# A nanobody against a polymerase beta nucleotidyltransferase domain

The target is a polymerase beta nucleotidyltransferase domain-containing protein from the Cyanobacteriota/Melainabacteria group.

Target sequence: MKEKIQEIIKEFKNKIVPLYKTQLTNIILFGSQARGDAEDGSDIDIIIILKGKINPAEEINKCSDIISELSLKFDTVISCIFAQEDKFVNKKTPLFLNIKKEGIVL

Starting nanobody, numbered sequentially along the chain: QVQLQESGGGLVQAGGSLRLSCAASGSVYVNAEFTWYRQAPGKQREWVATMILFHPKYYASSVEGRFTLSRDNAKNTVYLQMNSLKPEDTAVYYCNLEQRGVDYWGQGTQVTVSS

Co-folded model of the target and the binder:
């Protein structure tokens, strides 16, 4: 994983962890950055796993300033999605299965 | 490449408690398997407990109810809380991480339980 990507992830975690505190169970890197086949300019794909019932659209809105700030600072697209822990654990969608297979715990 | 560092071992009286830590440096995958083993002098290495993120935790019958696994994902650290320790628990405790078909081992931490 490139040093630039590691720095972006560090700053992202520093802003997300305090925002969600104990509701946050995991932040997981997935996609090409996690597989190791990322090309220059590839997105950073992140899923945030939260305890309890959530509305993903509301969580994206809550984090939009953080994501925009970091994307501009590092000239890199950060693509962030959210999931309830129980749904991530129990649902067998292709996306969730790929994240469980290839994802890196942040 | 992953490196593991165990800590938290020591000398404790029977009935006491210790918390072992296994800190992983490098990339840890979601499906990584963390396992604690222990080895007493003159004995074969013994499985103690295993955890995979989002799966049930598994314990050897000799420690079930007394030992508890937990994890701090932000630090990539797995903990083994050891309560109600017995002299029979005396051993070097090893952390193992298995991911992508590769096993990584720590150097071990000594736990000594006196009568």
């Amino acid at each position: 994983m490139k040093e630039k990507i590691q720095e972006i992830i560090k700053e992202f975690k520093n802003k997300i962890v305090p925002l969600y505190k104990t509701q946050l169970t995991n932040i997981i890197l997935f996609g090409s950055q996690a597989r190791g086949d990322a090309e220059d300019g590839s997105d950073i794909d992140i899923i945030i796993i939260l305890k309890g019932k959530i509305n993903p659209a509301e969580e994206i809105n809550k984090c939009s300033d953080i994501i925009s700030e970091l994307s501009l600072k590092f000239d890199t697209v950060i693509s962030c999605i959210f999931a309830q822990e129980d749904k991530f654990v129990n649902k067998k969608t292709p996306l969730f299965l790929n994240i469980k297979k290839e994802g890196i715990v942040l | 490449q992953v490196q593991l560092q165990e800590s938290g071992g020591g000398l404790v009286q029977a009935g006491g408690s210790l918390r072992l830590s296994c800190a992983a440096s490098g990339s840890v995958y979601v499906n990584a398997e963390f396992t604690w083993y222990r080895q007493a002098p003159g004995k074969q290495r013994e499985w103690v407990a295993t955890m995979i993120l989002f799966h049930p935790k598994y314990y050897a019958s000799s420690v079930e109810g007394r030992f508890t696994l937990s994890r701090d994902n932000a630090k990539n650290t797995v903990y083994l809380q050891m309560n109600s320790l017995k002299p029979e628990d005396t051993a070097v405790y090893y952390c193992n991480l298995e991911q992508r078909g590769v096993d990584y081992w720590g150097q071990g931490t000594q736990v000594t339980v006196s009568s």

Nothing here is measured in a lab: every structure and every outcome is a computer prediction.

## The edges of the interface

We begin with two substitutions in the nanobody, Ser27 to Tyr in CDR1 and His55 to Lys in CDR2. Ser27 rests against the target's Ile104, while His55 has no lasting contact. Predicted binding is stronger, and this mutant becomes our baseline.

Tyr27 keeps Ile104 and also reaches the target's Met1 and Gln6. Lys55 finds no partner, and the framework residue Asn73 loses its contact with the target's Val105. The larger ring covering more surface is the likely explanation, though this mutant alone cannot separate the two substitutions.

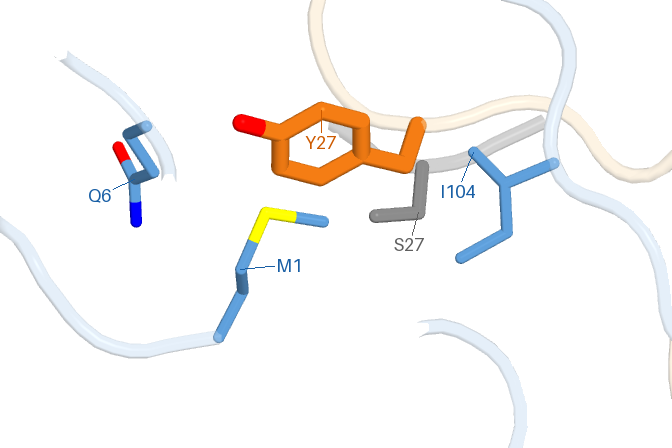
Ser27 to Tyr beside the target's Met1, Gln6 and Ile104, with the old side chain in gray, the new one in orange and target residues in blue. Throughout, dashed lines are the polar contacts of just the one model drawn; a bond that most other predictions lack is treated as absent in the text.

Over in CDR3, we try Arg100 to Pro. The arginine only grazes the target's Lys101 and Glu102. The mutant ranks lower, so Arg100 stays. Proline makes no consistent contact. Perhaps a positive charge near Glu102 is useful, or perhaps proline's rigid backbone distorts the loop.

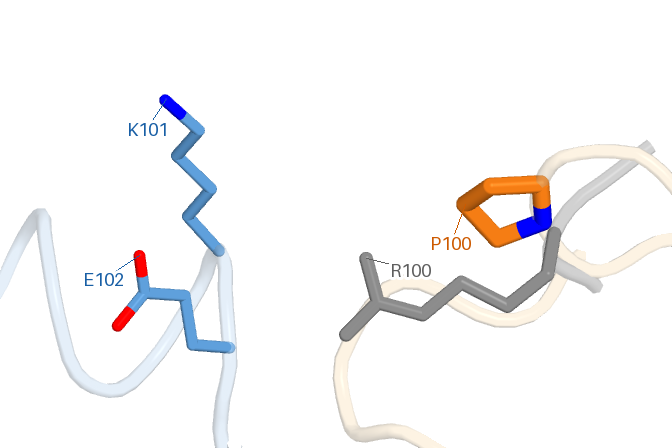
Arg100 to Pro, with the target's Lys101 and Glu102.

## CDR1 and its neighbors in CDR2

Now take Tyr29 to Asn together with Asn31 to Glu. Tyr29 lies against the target's Ile104, and Asn31 hydrogen-bonds to the backbone of its Lys101. Predicted binding is much weaker, and we keep neither substitution.

The mutant has no reliable placement on the target, so there are no new contacts to read. Asparagine offers far less nonpolar surface than tyrosine, and glutamate cannot donate a hydrogen bond as an amide can. Either could matter.

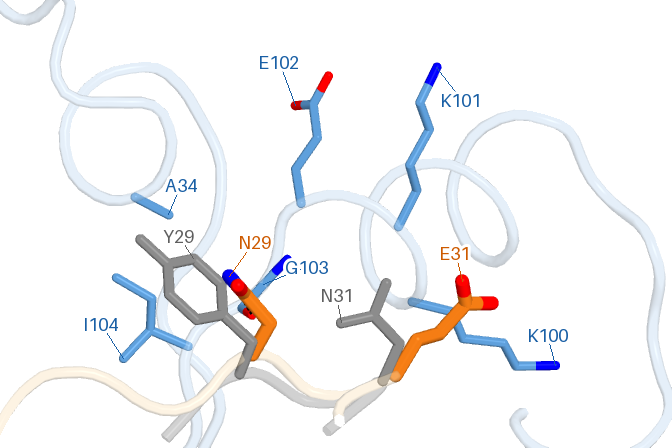
Tyr29 to Asn and Asn31 to Glu, with the target's Ala34 and its stretch from Lys100 to Ile104.

Next comes Lys55 to His, which restores the original residue at a position with no lasting target contact. The ranking is essentially unchanged, and the baseline keeps Lys55.

Histidine again finds no partner, although the nanobody's Asn73 regains the target's Val105. This tells us something about the first mutant. With Tyr27 in place, either residue at 55 does about equally well, so that earlier gain appears to belong to the tyrosine.

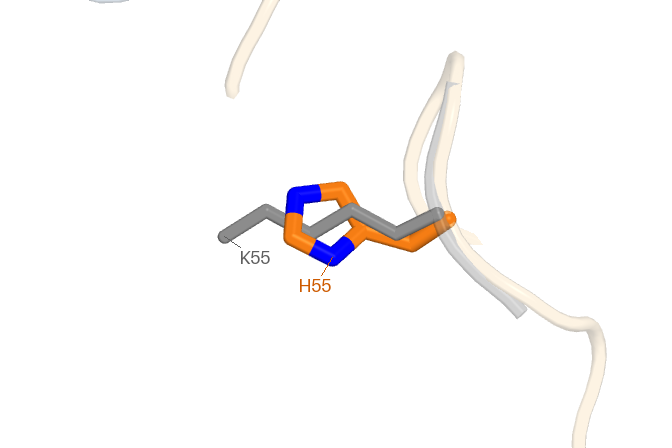
Lys55 to His, with no target residue close enough to draw.

What about Phe34 to Trp, at the end of CDR1? The phenylalanine does not engage the target. This mutant ranks about level with the baseline, and we stay with Phe34. Tryptophan does not engage the target either, so the extra bulk seems to be tolerated without adding anything.

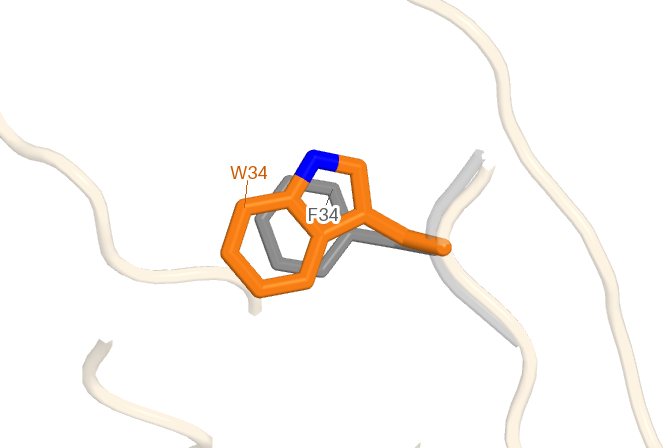
Phe34 to Trp, with no target residue within drawing range.

We then pair Val28 to Lys with Phe54 to Trp. The nanobody's Val28 makes a backbone-to-backbone hydrogen bond with the target's Val105. Phe54, in CDR2, sits on a patch formed by the target's Asn26, Ile28, Phe88 and Val89. The pair ranks far lower and is dropped.

No dependable binding position emerges. Lysine could in principle make the same backbone bond, but valine's branched side chain may help hold the chain extended. Tryptophan may also be too large for the patch. We cannot tell which substitution does the damage.

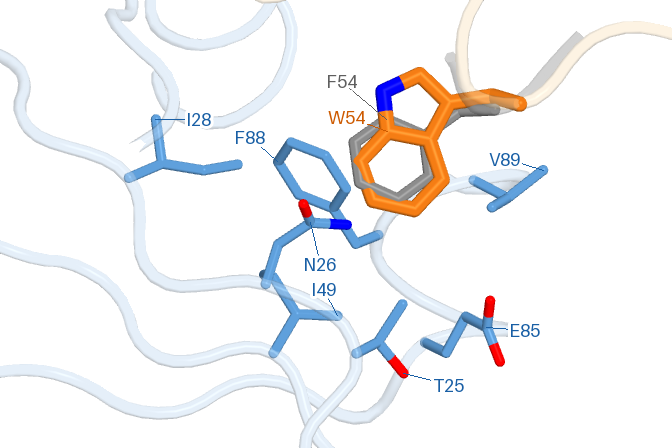
Phe54 to Trp, among the target's Thr25, Asn26, Ile28, Ile49, Glu85, Phe88 and Val89.

## CDR1 along the target's C-terminal loop

Here is a single substitution, Tyr29 to Gly, which removes the side chain lying against the target's Ile104. Predicted binding falls sharply, and Tyr29 remains. The prediction cannot settle on a bound arrangement. Glycine both gives up the packing and makes the backbone more flexible, which plausibly loosens the neighboring CDR1 contacts too.

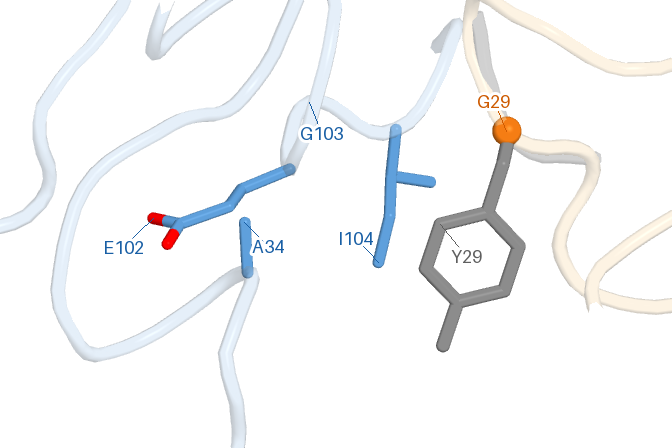
Tyr29 to Gly, near the target's Ala34, Glu102, Gly103 and Ile104.

At the same position we try Tyr29 to Lys, again replacing the ring that touches the target's Ile104. This mutant ranks lower, and the baseline stands.

Lys29 forms a hydrogen bond to the backbone of the target's Lys101, but the Ile104 contact is gone. The drop is smaller than with glycine, so a long side chain with a polar partner seems to recover part of the loss. An aromatic face against the isoleucine still looks like the better match.

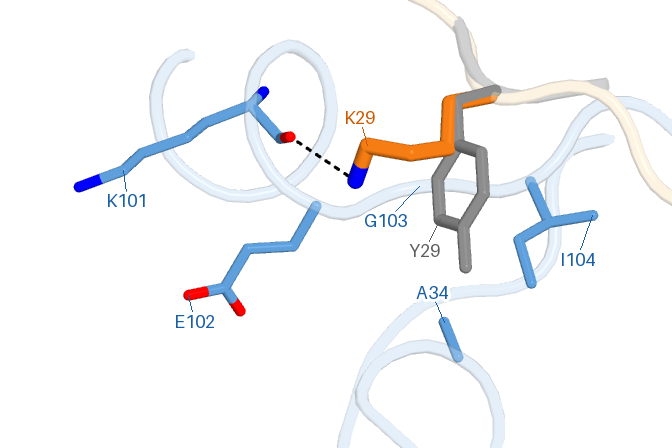
Tyr29 to Lys, with the target's Ala34, Lys101, Glu102, Gly103 and Ile104.

Now consider Tyr29 to Phe with Val30 to Tyr. Tyr29 covers the target's Ile104. Val30 nestles among the target's Ile28, Lys100 and Gly103, and its backbone hydrogen-bonds to that of Gly103. The result is much weaker predicted binding, and both substitutions are set aside.

We get no trustworthy picture of the complex. Phenylalanine preserves the ring at 29, so suspicion falls on fitting a tyrosine into a valine's space at 30. That is an inference, since the missing hydroxyl at 29 is not tested separately.

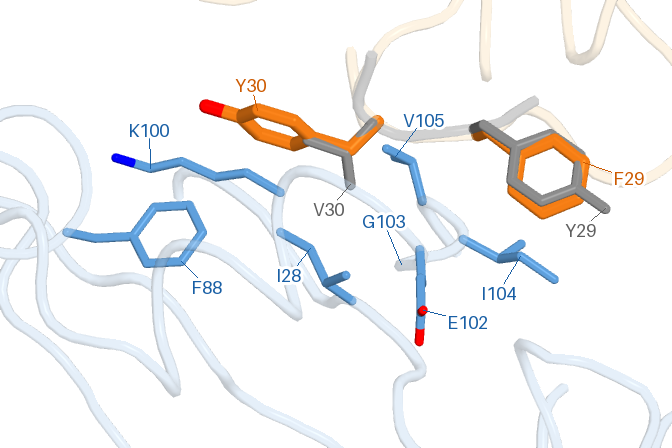
Val30 to Tyr and Tyr29 to Phe, with the target's Ile28, Phe88, Lys100 and Glu102 through Val105.

## CDR3 and the middle of CDR1

In the nanobody's CDR3, we make Asp103 to Asn. The aspartate has no persistent contact with the target. The mutant ranks higher, and we carry Asn103 forward in the baseline.

Asparagine has no such contact either, so the interface does not explain the gain. Removing a negative charge might alter the loop's conformation or the longer-range electrostatics.

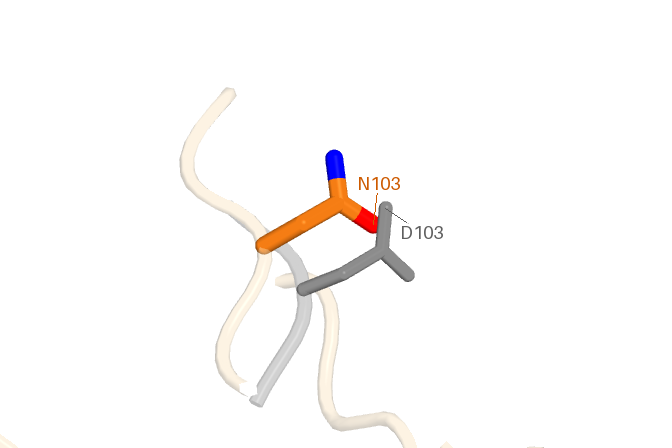
Asp103 to Asn, with no target residue near enough to show.

Back in CDR1, we combine Tyr29 to Ile with Val30 to Trp. These replace the ring on the target's Ile104 and the valine tucked against its Ile28, Lys100 and Gly103. This mutant falls far below the baseline and goes no further.

It has no convincing docked position. Both new residues are hydrophobic, so hydrophobicity alone is evidently not enough. Tryptophan probably crowds the site at 30, and isoleucine may be a poor stand-in for a flat ring at 29.

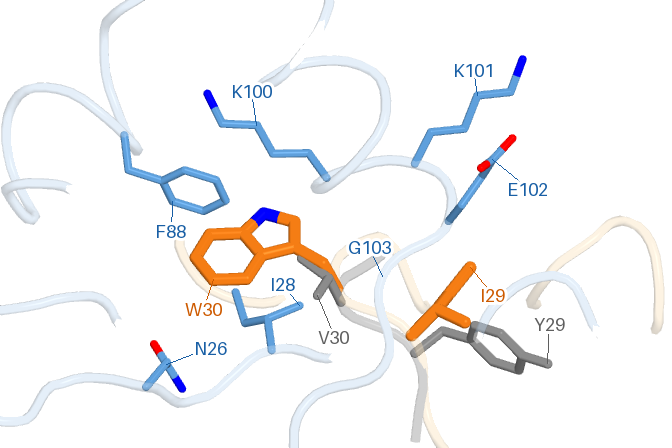
Val30 to Trp and Tyr29 to Ile, with the target's Asn26, Ile28, Phe88 and Lys100 through Gly103.

Our next pair is Val28 to Ile and Val30 to Gln. These two valines make backbone hydrogen bonds to the target's Val105 and Gly103 respectively, and Val30 also fills the space beside the target's Ile28 and Lys100. Predicted binding is far weaker, so both valines stay.

The way this mutant would sit on the target is uncertain. Isoleucine is a conservative replacement, whereas glutamine brings a longer, polar side chain to a largely nonpolar spot. Glutamine is the likelier cause, though we have not isolated it.

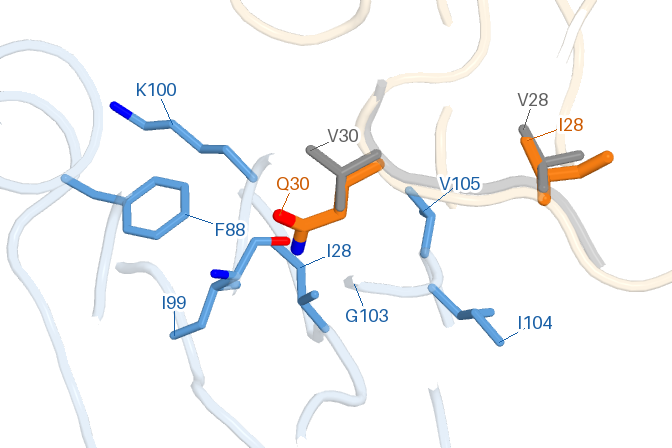
Val30 to Gln and Val28 to Ile, laid onto the earlier design's pose, with the target's Ile28, Phe88, Ile99, Lys100 and Gly103 through Val105.

Then we try Val30 to Ile by itself, adding one carbon to the side chain that meets the target's Ile28, Lys100 and Gly103. It ranks lower, and we keep valine.

Look at the contacts, though. Ile30 retains all of valine's, including the backbone bond, and adds the target's Phe88 and Val105. Meanwhile the nanobody's Phe54 loses touch with the target's Ile28. The two loops share this patch, and enlarging one residue may crowd the other. A side chain can touch more of the target while the whole design fares worse.

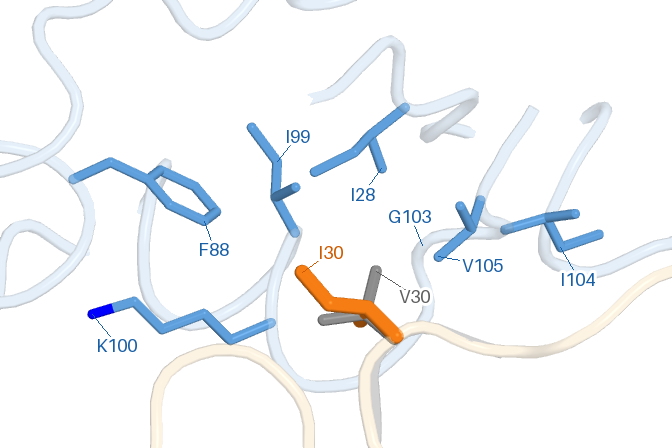
Val30 to Ile, among the target's Ile28, Phe88, Ile99, Lys100, Gly103, Ile104 and Val105.

We also test Val30 to Gln alongside Asn31 to Gln. Val30 sits against the target's Ile28, Lys100 and Gly103, and Asn31 bonds to the backbone of its Lys101. The ranking drops steeply, leaving the baseline as it is.

No credible bound structure comes out. Both mutants containing Gln30 fare badly, which fits a preference for a small nonpolar residue there. Lengthening the amide at 31 could also spoil its hydrogen bond.

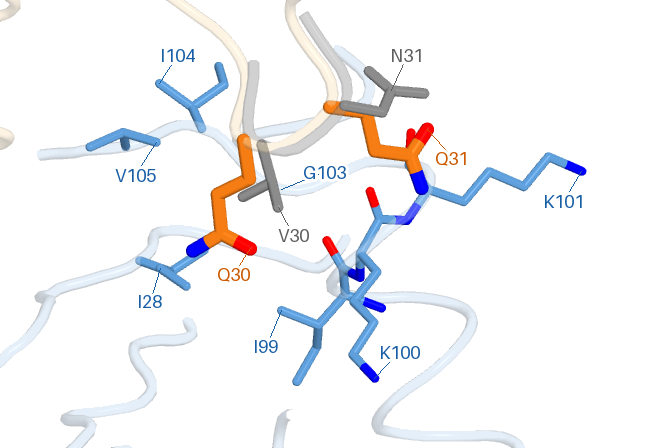
Val30 to Gln and Asn31 to Gln, laid onto the earlier design's pose, with the target's Ile28, Ile99 through Lys101, and Gly103 through Val105.

## CDR2 and the far end of CDR1

Now we bring together Phe34 to Met and Phe54 to Tyr. Phe34 has no regular target partner, while Phe54 lies on the target's Asn26, Ile28, Phe88 and Val89. Predicted binding strengthens, and both substitutions join the baseline.

Tyr54 stays against Phe88 and Val89, gives up Ile28, and now hydrogen-bonds to Asn26. Tyrosine seems suited to this mixed surface, with a ring for the nonpolar residues and a hydroxyl for the polar edge. Met34 makes no steady contact, but it could help from within the nanobody, so we cannot assign the credit.

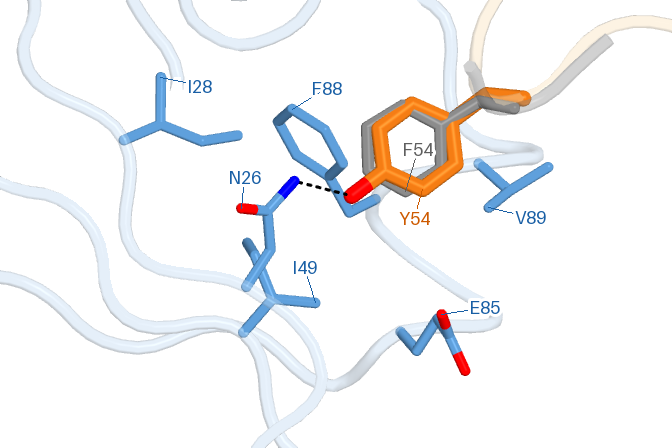
Phe54 to Tyr, with the target's Asn26, Ile28, Ile49, Glu85, Phe88 and Val89.

From there we try Leu53 to Val with Tyr54 to Phe. Leu53 just brushes the target's Asn26 and Val105, and Tyr54 has the Asn26 hydrogen bond and the packing against Phe88 and Val89. This mutant ranks much lower, so Leu53 and Tyr54 remain.

Val53 makes the same faint contacts as leucine. Phe54 returns to its earlier packing without the hydrogen bond, and the nanobody's Asn73 loses contact with the target's Asn26. That fits a useful role for the hydroxyl. However, earlier baselines manage with Phe54, so the shorter residue at 53 may contribute to a drop this large.

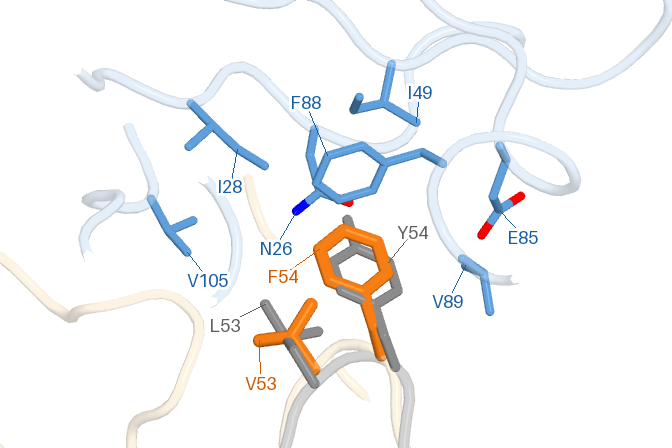
Tyr54 to Phe and Leu53 to Val, with the target's Asn26, Ile28, Ile49, Glu85, Phe88, Val89 and Val105.

In CDR1 we make Asn31 to Tyr, replacing the residue that hydrogen-bonds to the backbone of the target's Lys101. Predicted binding is weaker, and we retain Asn31. Tyr31 leans against Lys101, but the hydrogen bond is lost. A short, well-placed amide appears to be worth more here than a larger packing surface.

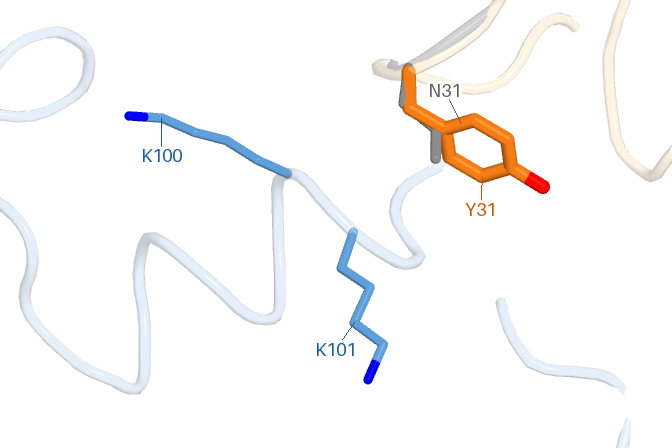
Asn31 to Tyr, beside the target's Lys100 and Lys101.

## The whole interface

The best design overall carries Ser27 to Tyr, Phe34 to Met, Phe54 to Tyr, His55 to Lys and Asp103 to Asn. It ranks far higher than the starting nanobody, and its interface is predicted with confidence.

Final sequence: QVQLQESGGGLVQAGGSLRLSCAASGYVYVNAEMTWYRQAPGKQREWVATMILYKPKYYASSVEGRFTLSRDNAKNTVYLQMNSLKPEDTAVYYCNLEQRGVNYWGQGTQVTVSS

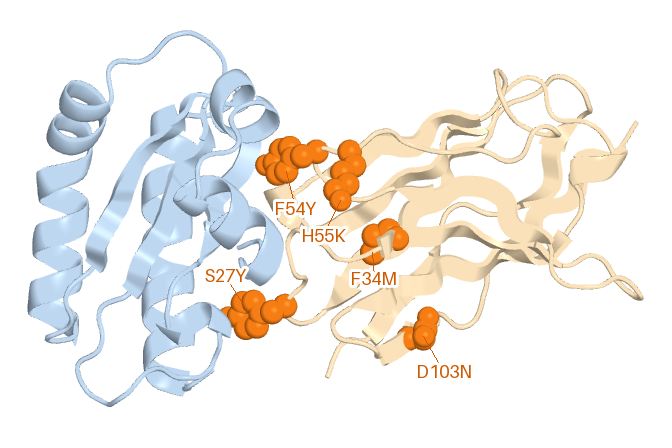
The whole final complex, with the target in pale blue, the nanobody in pale orange and the side chains that differ from the start as orange spheres.

So what does this target want? The predictions favor a CDR1 laid along its C-terminal loop, with backbone hydrogen bonds from the nanobody's Val28 and Val30 to the target's Val105 and Gly103. They favor tyrosine at 27, which in the final design covers the target's Met1, Gln6, Ile104 and Leu106, and another tyrosine at 29 against Ile104. Position 30 does best with compact, nonpolar valine, and position 31 with an asparagine that reaches the backbone of the target's Lys101.

In CDR2, the favored arrangement has Leu53 beside Tyr54, which lies on the target's Phe88 and Val89 and bonds to its Asn26. The framework's Asn73 adds a hydrogen bond to the backbone of the target's Thr25. Away from direct contact, Asn103 is preferred to aspartate, while positions 34 and 55 appear more tolerant.

The predictions argue against stripping the ring from 29, trading away the hydrogen bond at 31, or putting proline at the nanobody's position 100. They also disfavor larger or polar residues at 30, where even one extra carbon lowers predicted binding.